The target is Trm112p-like protein: MINKDLLEIVACPETLQPLTEADGALIARVNAAIAGRTLTNVGGERVTEPIEGGLLREDGQIVYPIRDGIPVLLVDEGIAVPAA

The starting binder is a nanobody, numbered sequentially along its chain: EVQLVESGGGLVQPGGSLRLSCAASGRTSSIEIMAWYRQAPGKGRELVAGINTRGTTRYADSVKGRFTISRDNAKNTLYLQMNSLRPEDTAVYYCVAQATIYDSSGYRYAGTVSYWGQGTLVTVSS

Computed backbone of the complex, before any changes:
């Protein structure tokens, strides 16, 4: 029997580390880097659209974007957290 | 639409070993992470071990060195080898799959969902 209750997704698909919701300051930093055309994702693609939120990996190095209310939990879509 | 069926639970003495299995069927290609969670009587669910599609693993501190998670990709089967069992390992053990779903076009993420098995009871008692 399959339990389809949605478990909140809190794990990085690459490292299995817990994920937590990124704060607004981090999201603002990511979006500024997107606007400055300096940001590529883990898969090597330029990130051109701002994100509405993100899930921050426990080590602080990767944020997974939230787009249209949907977390994007793909390794290649991860965004290295820009330096402050 | 992933189905998960656990087996291998039972009664074992402290210091003993058990091997749990979890057979996955359905849309198994969408699974990014498989994991074992456990729930002791009167307690919440806790992660025991997880493994992703590339073989990266993560363990709860309480089981490191004693438990080994592995996956047979050809059989879509998840295993948990439990050695040096202790009374505090007594719990219902659940197989869990974290899977990605796409919208009807197949190009956009519609979300990530978790599927849970029914659980298998492990009792460690002398």
């Amino acid at each position: 029997m399959i339990n389809k209750d949605l478990l909140e997704i809190v794990a990085c698909p690459e490292t299995l580390q817990p994920l937590t919701e990124a704060d607004g300051a981090l999201i603002a930093r990511v979006n500024a880097a997107i606007a400055g055309r300096t940001l590529t994702n883990v898969g090597g693609e330029r990130v051109t659209e701002p994100i509405e939120g993100g899930l921050l990996r426990e080590d602080g190095q990767i944020v997974y974007p939230i787009r249209d209310g949907i977390p994007v939990l793909l390794v290649d879509e991860g965004i290295a957290v820009p330096a402050a | 639409e992933v189905q998960l069926v656990e087996s291998g639970g039972g009664l074992v003495q402290p210091g003993g070993s058990l091997r749990l299995s979890c057979a996955a069927s359905g849309r198994t290609s969408s699974i990014e992470i498989m994991a074992w969670y456990r729930q002791a009587p009167g307690k919440g669910r806790e992660l025991v071990a997880g493994i992703n599609t590339r073989g990266t693993t993560r363990y709860a501190d309480s089981v490191k060195g004693r438990f080994t998670i592995s996956r047979d990709n050809a059989k879509n089967t998840l295993y948990l080898q439990m050695n040096s069992l202790r009374p505090e390992d007594t719990a219902v053990y659940y197989c869990v799959a974290q899977a990605t779903i796409y919208d009807s076009s197949g190009y956009r993420y519609a979300g990530t969902v978790s599927y849970w098995g029914q659980g298998t009871l492990v009792t460690v008692s002398s």

Every structure and outcome here is a computed prediction, and none comes from a measurement.

Q: What happens to predicted binding if we give the binder R54E and R58F, both in CDR2?

A: It gets weaker, so the starting design remains the baseline, our best design so far. Binder R54 hydrogen-bonds to the backbone of target E14, while binder R58 rests against target L16 and forms a salt bridge with target E58. Removing positive charge near these glutamates may be the cost, but the mutant cannot be placed reliably on the target.

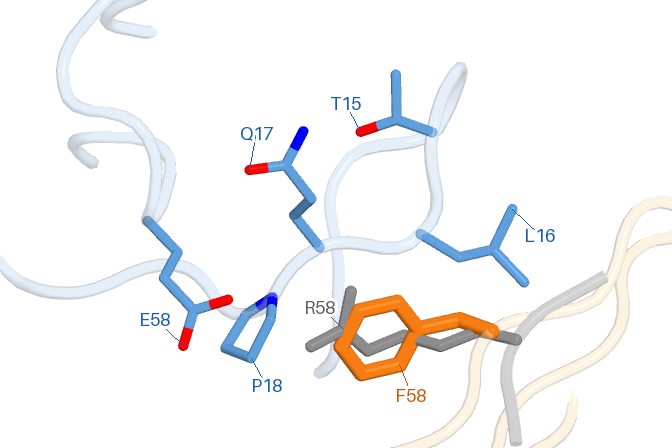
Binder mutation R58F near target L16, P18 and E58, with the old side chain in gray, the new one in orange and target residues in blue. These views use one predicted model apiece and draw its polar contacts as dashes; the discussion ignores those that don't recur across predictions.

Q: Do Y109N and T112L in CDR3 make this a weaker binder?

A: Yes, it is predicted to be weaker, and the baseline stands. Binder Y109 lies against target V72 and L74, and binder T112 against target L73. Polar asparagine seems a poor match for that nonpolar patch, though the mutant's binding position is uncertain and the two mutations are not separated here.

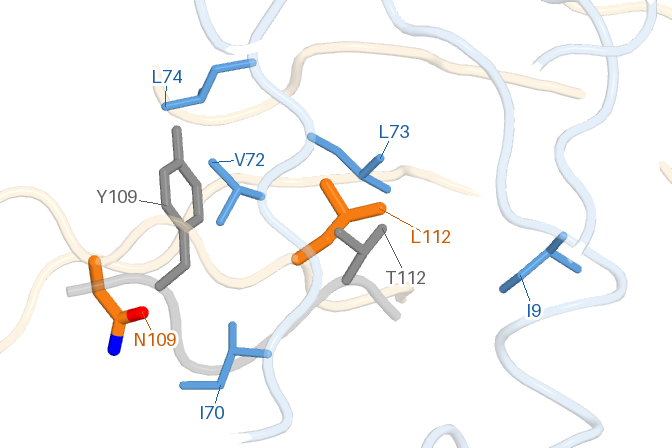
Binder mutations Y109N and T112L beside target V72, L73 and L74.

Q: Would you keep or drop the CDR2 mutant G50W?

A: Drop it; predicted binding suffers. Binder G50 only grazes target L16. There may be no room for a tryptophan where glycine sits, but without a dependable model of the mutant complex, crowding remains a guess.

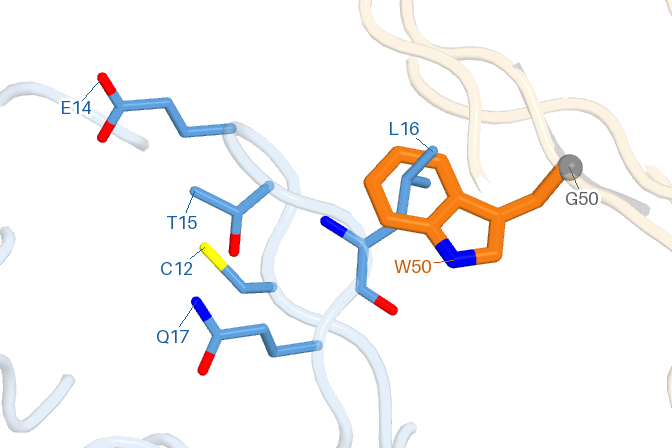
The G50W mutant laid onto the baseline's pose, near target E14, T15 and L16.

Q: With N52R in CDR2 and Y109F in CDR3, is the binder stronger or weaker than the baseline?

A: Weaker, by prediction, so neither mutation stays. Binder N52 hydrogen-bonds to the backbone of target P13 and E14, which a much longer arginine might struggle to do. Binder F109 retains a ring like the one that meets target V72 and L74. N52R is the more drastic change, but no trustworthy pose emerges to show what goes missing.

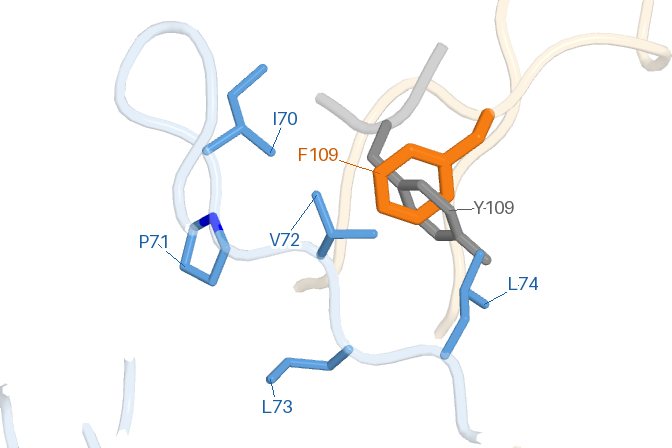
Binder mutation Y109F alongside target I70 through L74.

Q: What happens to binding if we go with R54N alone?

A: Nothing really; the prediction is roughly unchanged, and the baseline keeps R54. Binder N54 gives up the hydrogen bond to target E14 and finds no lasting partner, while binder framework residues Y37 and W116 pick up target I9. Either that bond matters little or the new packing offsets its loss.

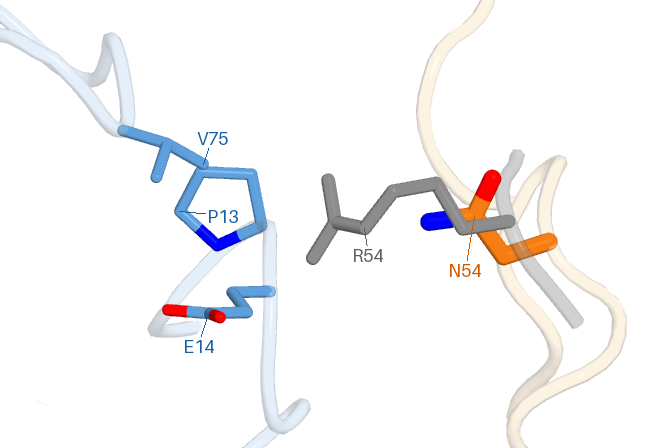
Binder mutation R54N near target P13, E14 and V75.

Q: Do the neighbouring CDR3 mutations Y109P and A110R weaken the binder?

A: No, predicted binding is far stronger, and this mutant becomes the baseline. Binder P109 meets target V72 and L74 as tyrosine does, and binder R110 only brushes target I70 and now V72. The gains appear elsewhere: binder E32 settles against target L74, binder Y37 against target I9, and binder R45 forms a salt bridge with target E8. Proline may stiffen the loop into a shape that seats the nanobody better, but the credit belongs to the pair.

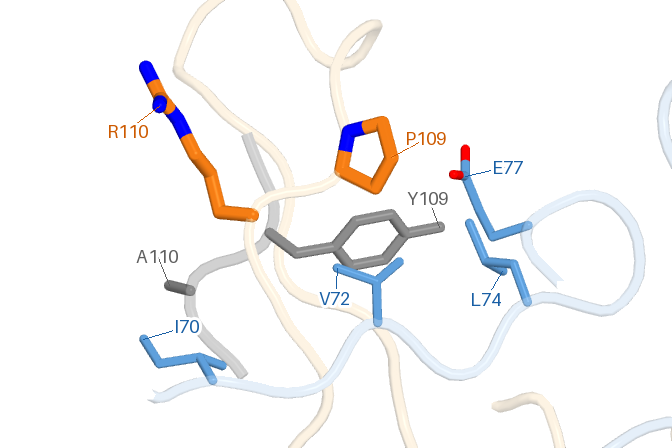
Binder mutations Y109P and A110R with target I70, V72, L74 and E77.

Q: Would you keep or drop a mutant with E32N in CDR1 and Y102P in CDR3?

A: Drop it; modelled binding weakens. Binder E32 leans on target L74, whereas the shorter asparagine only skims target P13, L73 and L74. Binder position 102 loses its faint contact with target L74, and binder P109 slips off target V72. Looser packing across this patch plausibly explains the decline.

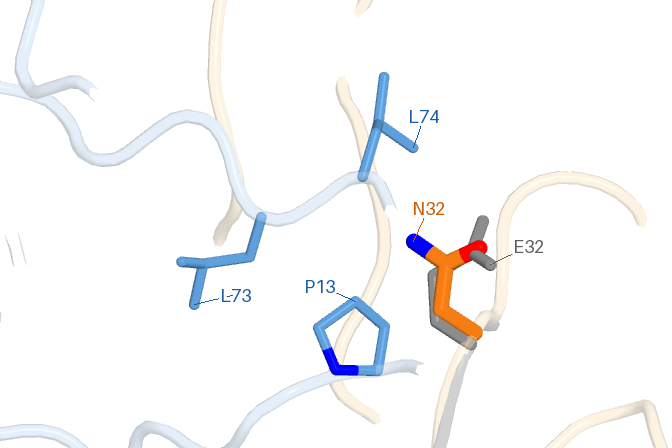
Binder mutation E32N near target P13, L73 and L74.

Q: Which better describes the CDR3 mutant with T112F and S114Q: stronger than the baseline, or weaker?

A: Far weaker in the prediction, so it is set aside. Binder F112 trades threonine's hydrogen bonds to the backbone of target P71 and L73 for wider packing against target L6, V10, P71 and L73. Binder Q114 packs against and hydrogen-bonds to target I9, which serine hardly reaches. Yet binder E32 loses target L74, and binder R45 loses target E8. The two bulkier residues may gain local contact by disturbing the overall fit.

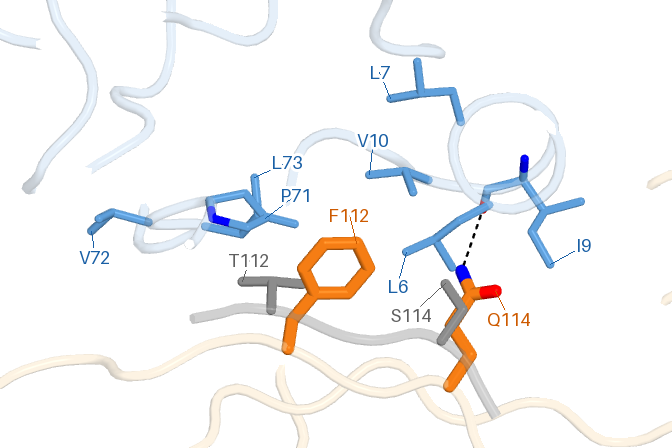
Binder mutations T112F and S114Q among target L6, I9, V10, P71 and L73.

Q: What happens to binding with Q98A and T100I in CDR3?

A: It is predicted to get much weaker, and the baseline holds. Binder A98 touches target I9 but lacks glutamine's hydrogen bond to the backbone of target A11. Binder I100, like threonine, contacts target L74. Binder E32, I33 and R45 let go of target L74, A11 and E8, respectively. These losses apparently outweigh new packing between binder I101 and target I70 and a salt bridge between binder R110 and target D68.

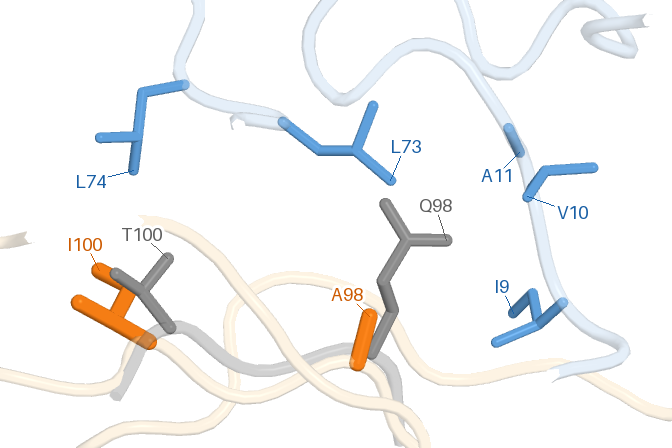
Binder mutations Q98A and T100I with target I9, A11 and L74.

Q: Does S114N in CDR3 make this a weaker binder?

A: No, a stronger one by prediction, and it is the new baseline. Where serine hardly reaches target I9, binder N114 nestles against target L7 and I9, hydrogen-bonds to the backbone of target E8 and I9, and pairs its own backbone with that of target L6. Binder T56 also gains target L16. The amide seems to offer a reach that serine lacks.

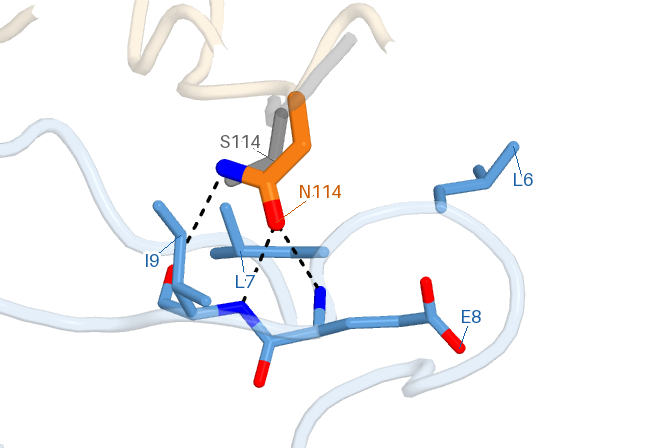
Binder mutation S114N beside target L6, L7, E8 and I9.

Q: Would you keep or drop T100I combined with N114S?

A: Drop it; computed binding suffers. Binder S114 still contacts target I9 but forfeits asparagine's hydrogen bonds, while binder I100 stays against target L74. Binder E32 loses target L74, and binder R58 exchanges target P18 for a salt bridge with target E58. Undoing the previous gain probably hurts, though T100I may contribute.

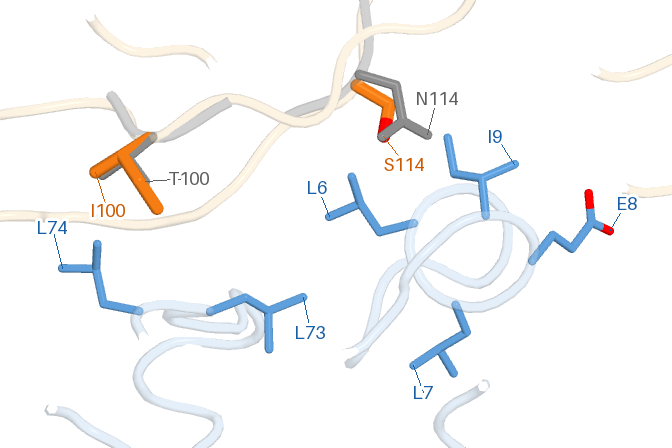
Binder mutations N114S and T100I with target L6 through I9, L73 and L74.

Q: Is the CDR3 mutant P109M a stronger or a weaker binder than the baseline?

A: It is predicted to be far weaker, so proline stays. Binder P109 covers target V72 and L74, but methionine finds no stable contact. Again binder E32 leaves target L74, and binder R58 swaps target P18 for target E58. Since methionine is also nonpolar, proline's compact ring and constrained backbone probably matter more than hydrophobicity alone.

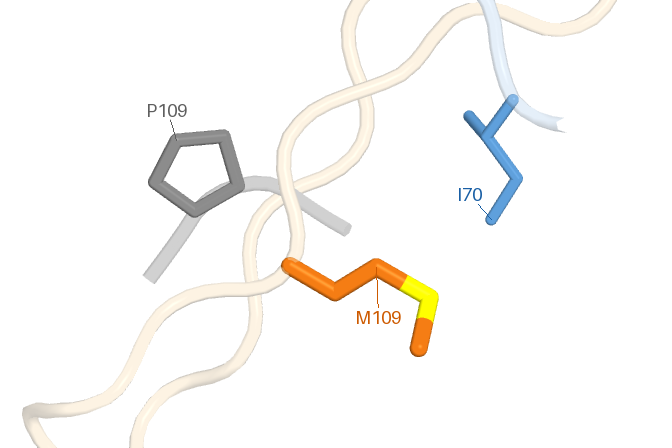
Binder mutation P109M near target I70, with the baseline binder laid onto the mutant's pose.

Q: What happens to binding if we go with T56V in CDR2 and N114L in CDR3?

A: Predicted binding improves, and both mutations join the baseline. Binder V56 keeps target L16 and adds target T15. Binder L114 gives up asparagine's hydrogen bonds and fits against target L6, I9 and V10, while binder Q98 also gains target V10. Nonpolar packing appears to suit this partly helical patch, although either mutation could drive the improvement.

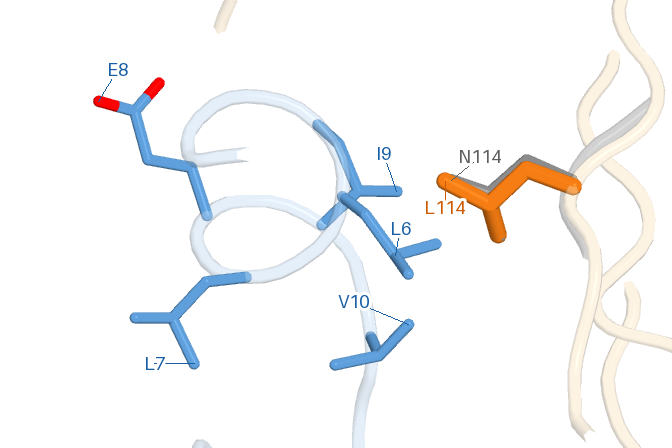
Binder mutation N114L with target L6 through V10.

Q: Do I33N in CDR1 and L114I in CDR3 weaken binding?

A: Yes, according to the prediction, so neither is kept. Binder I33 spans target A11, P13 and L16; asparagine keeps the leucine and hydrogen-bonds to the alanine's backbone, but loses the proline. Binder I114 has the same partners as L114. That points toward lost nonpolar contact at binder position 33, without excluding an effect of isoleucine's shape at 114.

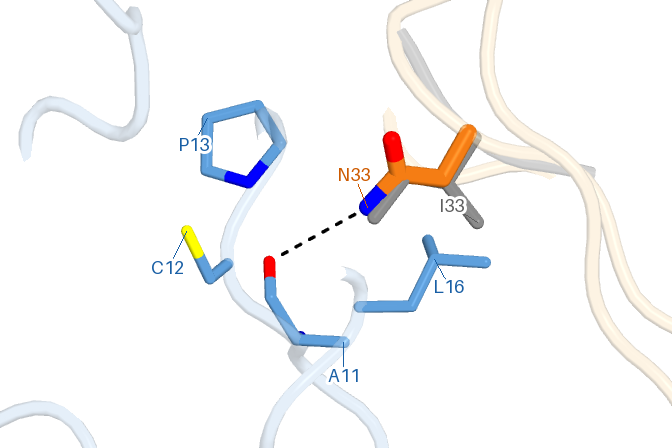
Binder mutation I33N near target A11, P13 and L16.

Q: Would you keep or drop G111Y with T112S, both in CDR3?

A: Drop the pair; predicted binding falls sharply. Binder G111 lightly touches target I70, P71 and V72, whereas tyrosine engages only I70. Binder S112 retains hydrogen bonding to target P71 and L73 but loses its packing and a further hydrogen bond at P71. The loop may need glycine's flexibility, threonine's methyl group or both; the modest contact changes alone hardly explain so large a fall.

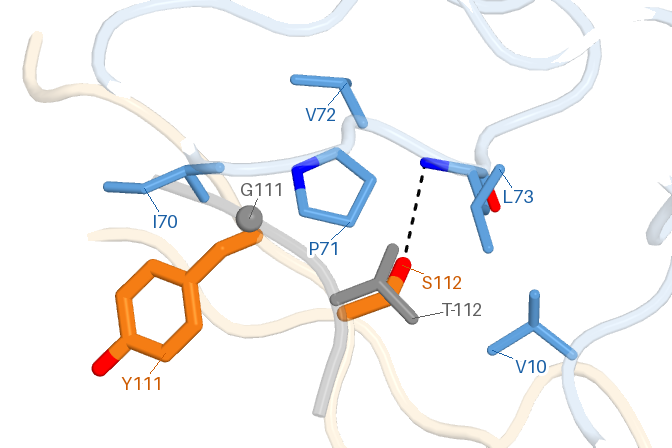
Binder mutations T112S and G111Y beside target I70 through L73.

Q: Which describes the mutant with R58W in CDR2 and R110V in CDR3: a stronger binder, or a weaker one?

A: A much weaker one as modelled, leaving the baseline in place. Binder R58 lies along target L16 and P18 and hydrogen-bonds to the leucine's backbone; tryptophan preserves only the L16 packing. Binder position 110 remains marginal. Binder N52 gains target L16, but binder L114 loses target V10. The contacts suggest that arginine's reach and polar tip matter at 58, though R110V is not cleared.

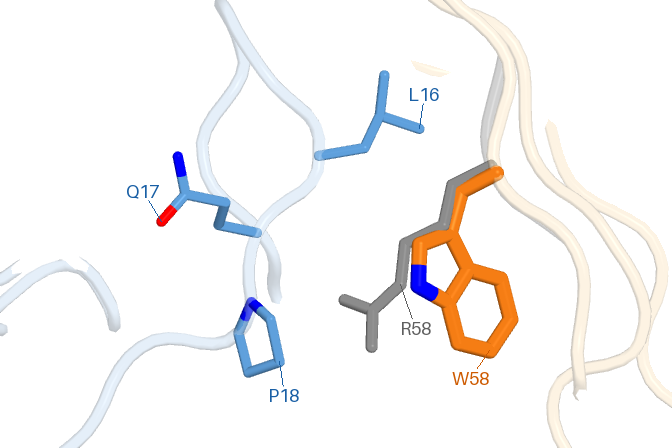
Binder mutation R58W near target L16, Q17 and P18.

Q: What happens to binding with T112L on its own?

A: Very little is predicted to change, and the baseline keeps threonine. Binder L112 loses the hydrogen bonds to target P71 and L73 but still rests against both and adds target V10. Binder E32 gains target P13 as binder P109 loses target L74. Packing can apparently replace those bonds, so their loss alone is unlikely to explain the earlier mutant carrying T112F.

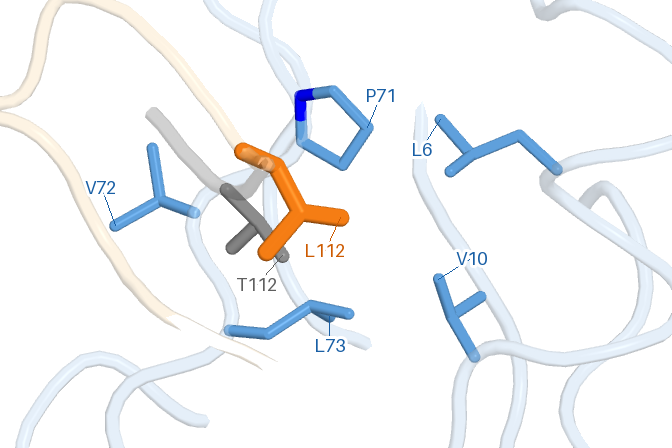
Binder mutation T112L among target V10, P71 and L73.

The best design overall carries T56V, Y109P, A110R and S114L. It is predicted to bind far better than the start, with a confidently modelled interface.

Its sequence is: EVQLVESGGGLVQPGGSLRLSCAASGRTSSIEIMAWYRQAPGKGRELVAGINTRGVTRYADSVKGRFTISRDNAKNTLYLQMNSLRPEDTAVYYCVAQATIYDSSGYRPRGTVLYWGQGTLVTVSS

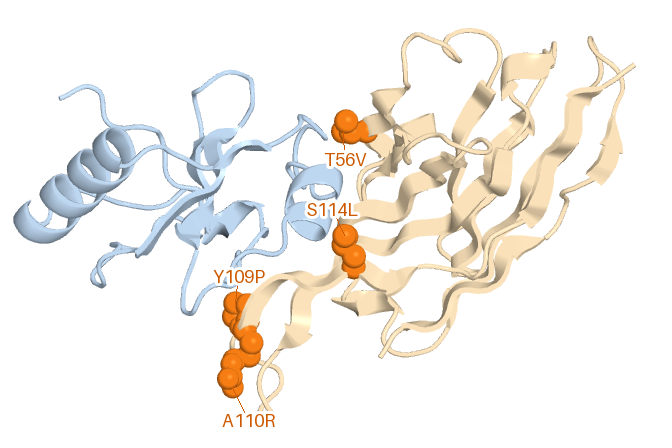
The whole final complex, with the target in pale blue, the binder in pale orange and side chains that differ from the start as orange spheres.

The predictions favor nonpolar side chains of moderate size on three target patches. Binder L114, supported by framework Y37 and W116, covers the patch of target L6, I9 and V10. Binder I33 and V56 meet the loop around target L16. Binder P109 sits on target V72 and L74, with binder E32 and T100 also against that leucine.

Around this packing, the favored design keeps polar groups that reach the target's backbone: binder N52, R58, Q98 and T112, although leucine does about as well at 112. The predictions argue against tryptophan at binder position 50 and methionine at 109. Less certainly, because the mutations come in pairs, they discourage asparagine at 32 or 33, aromatic rings at 58, 111 or 112, and removing the amides at 52 or 98. Extra local contacts tend not to help predicted binding when established ones are lost elsewhere.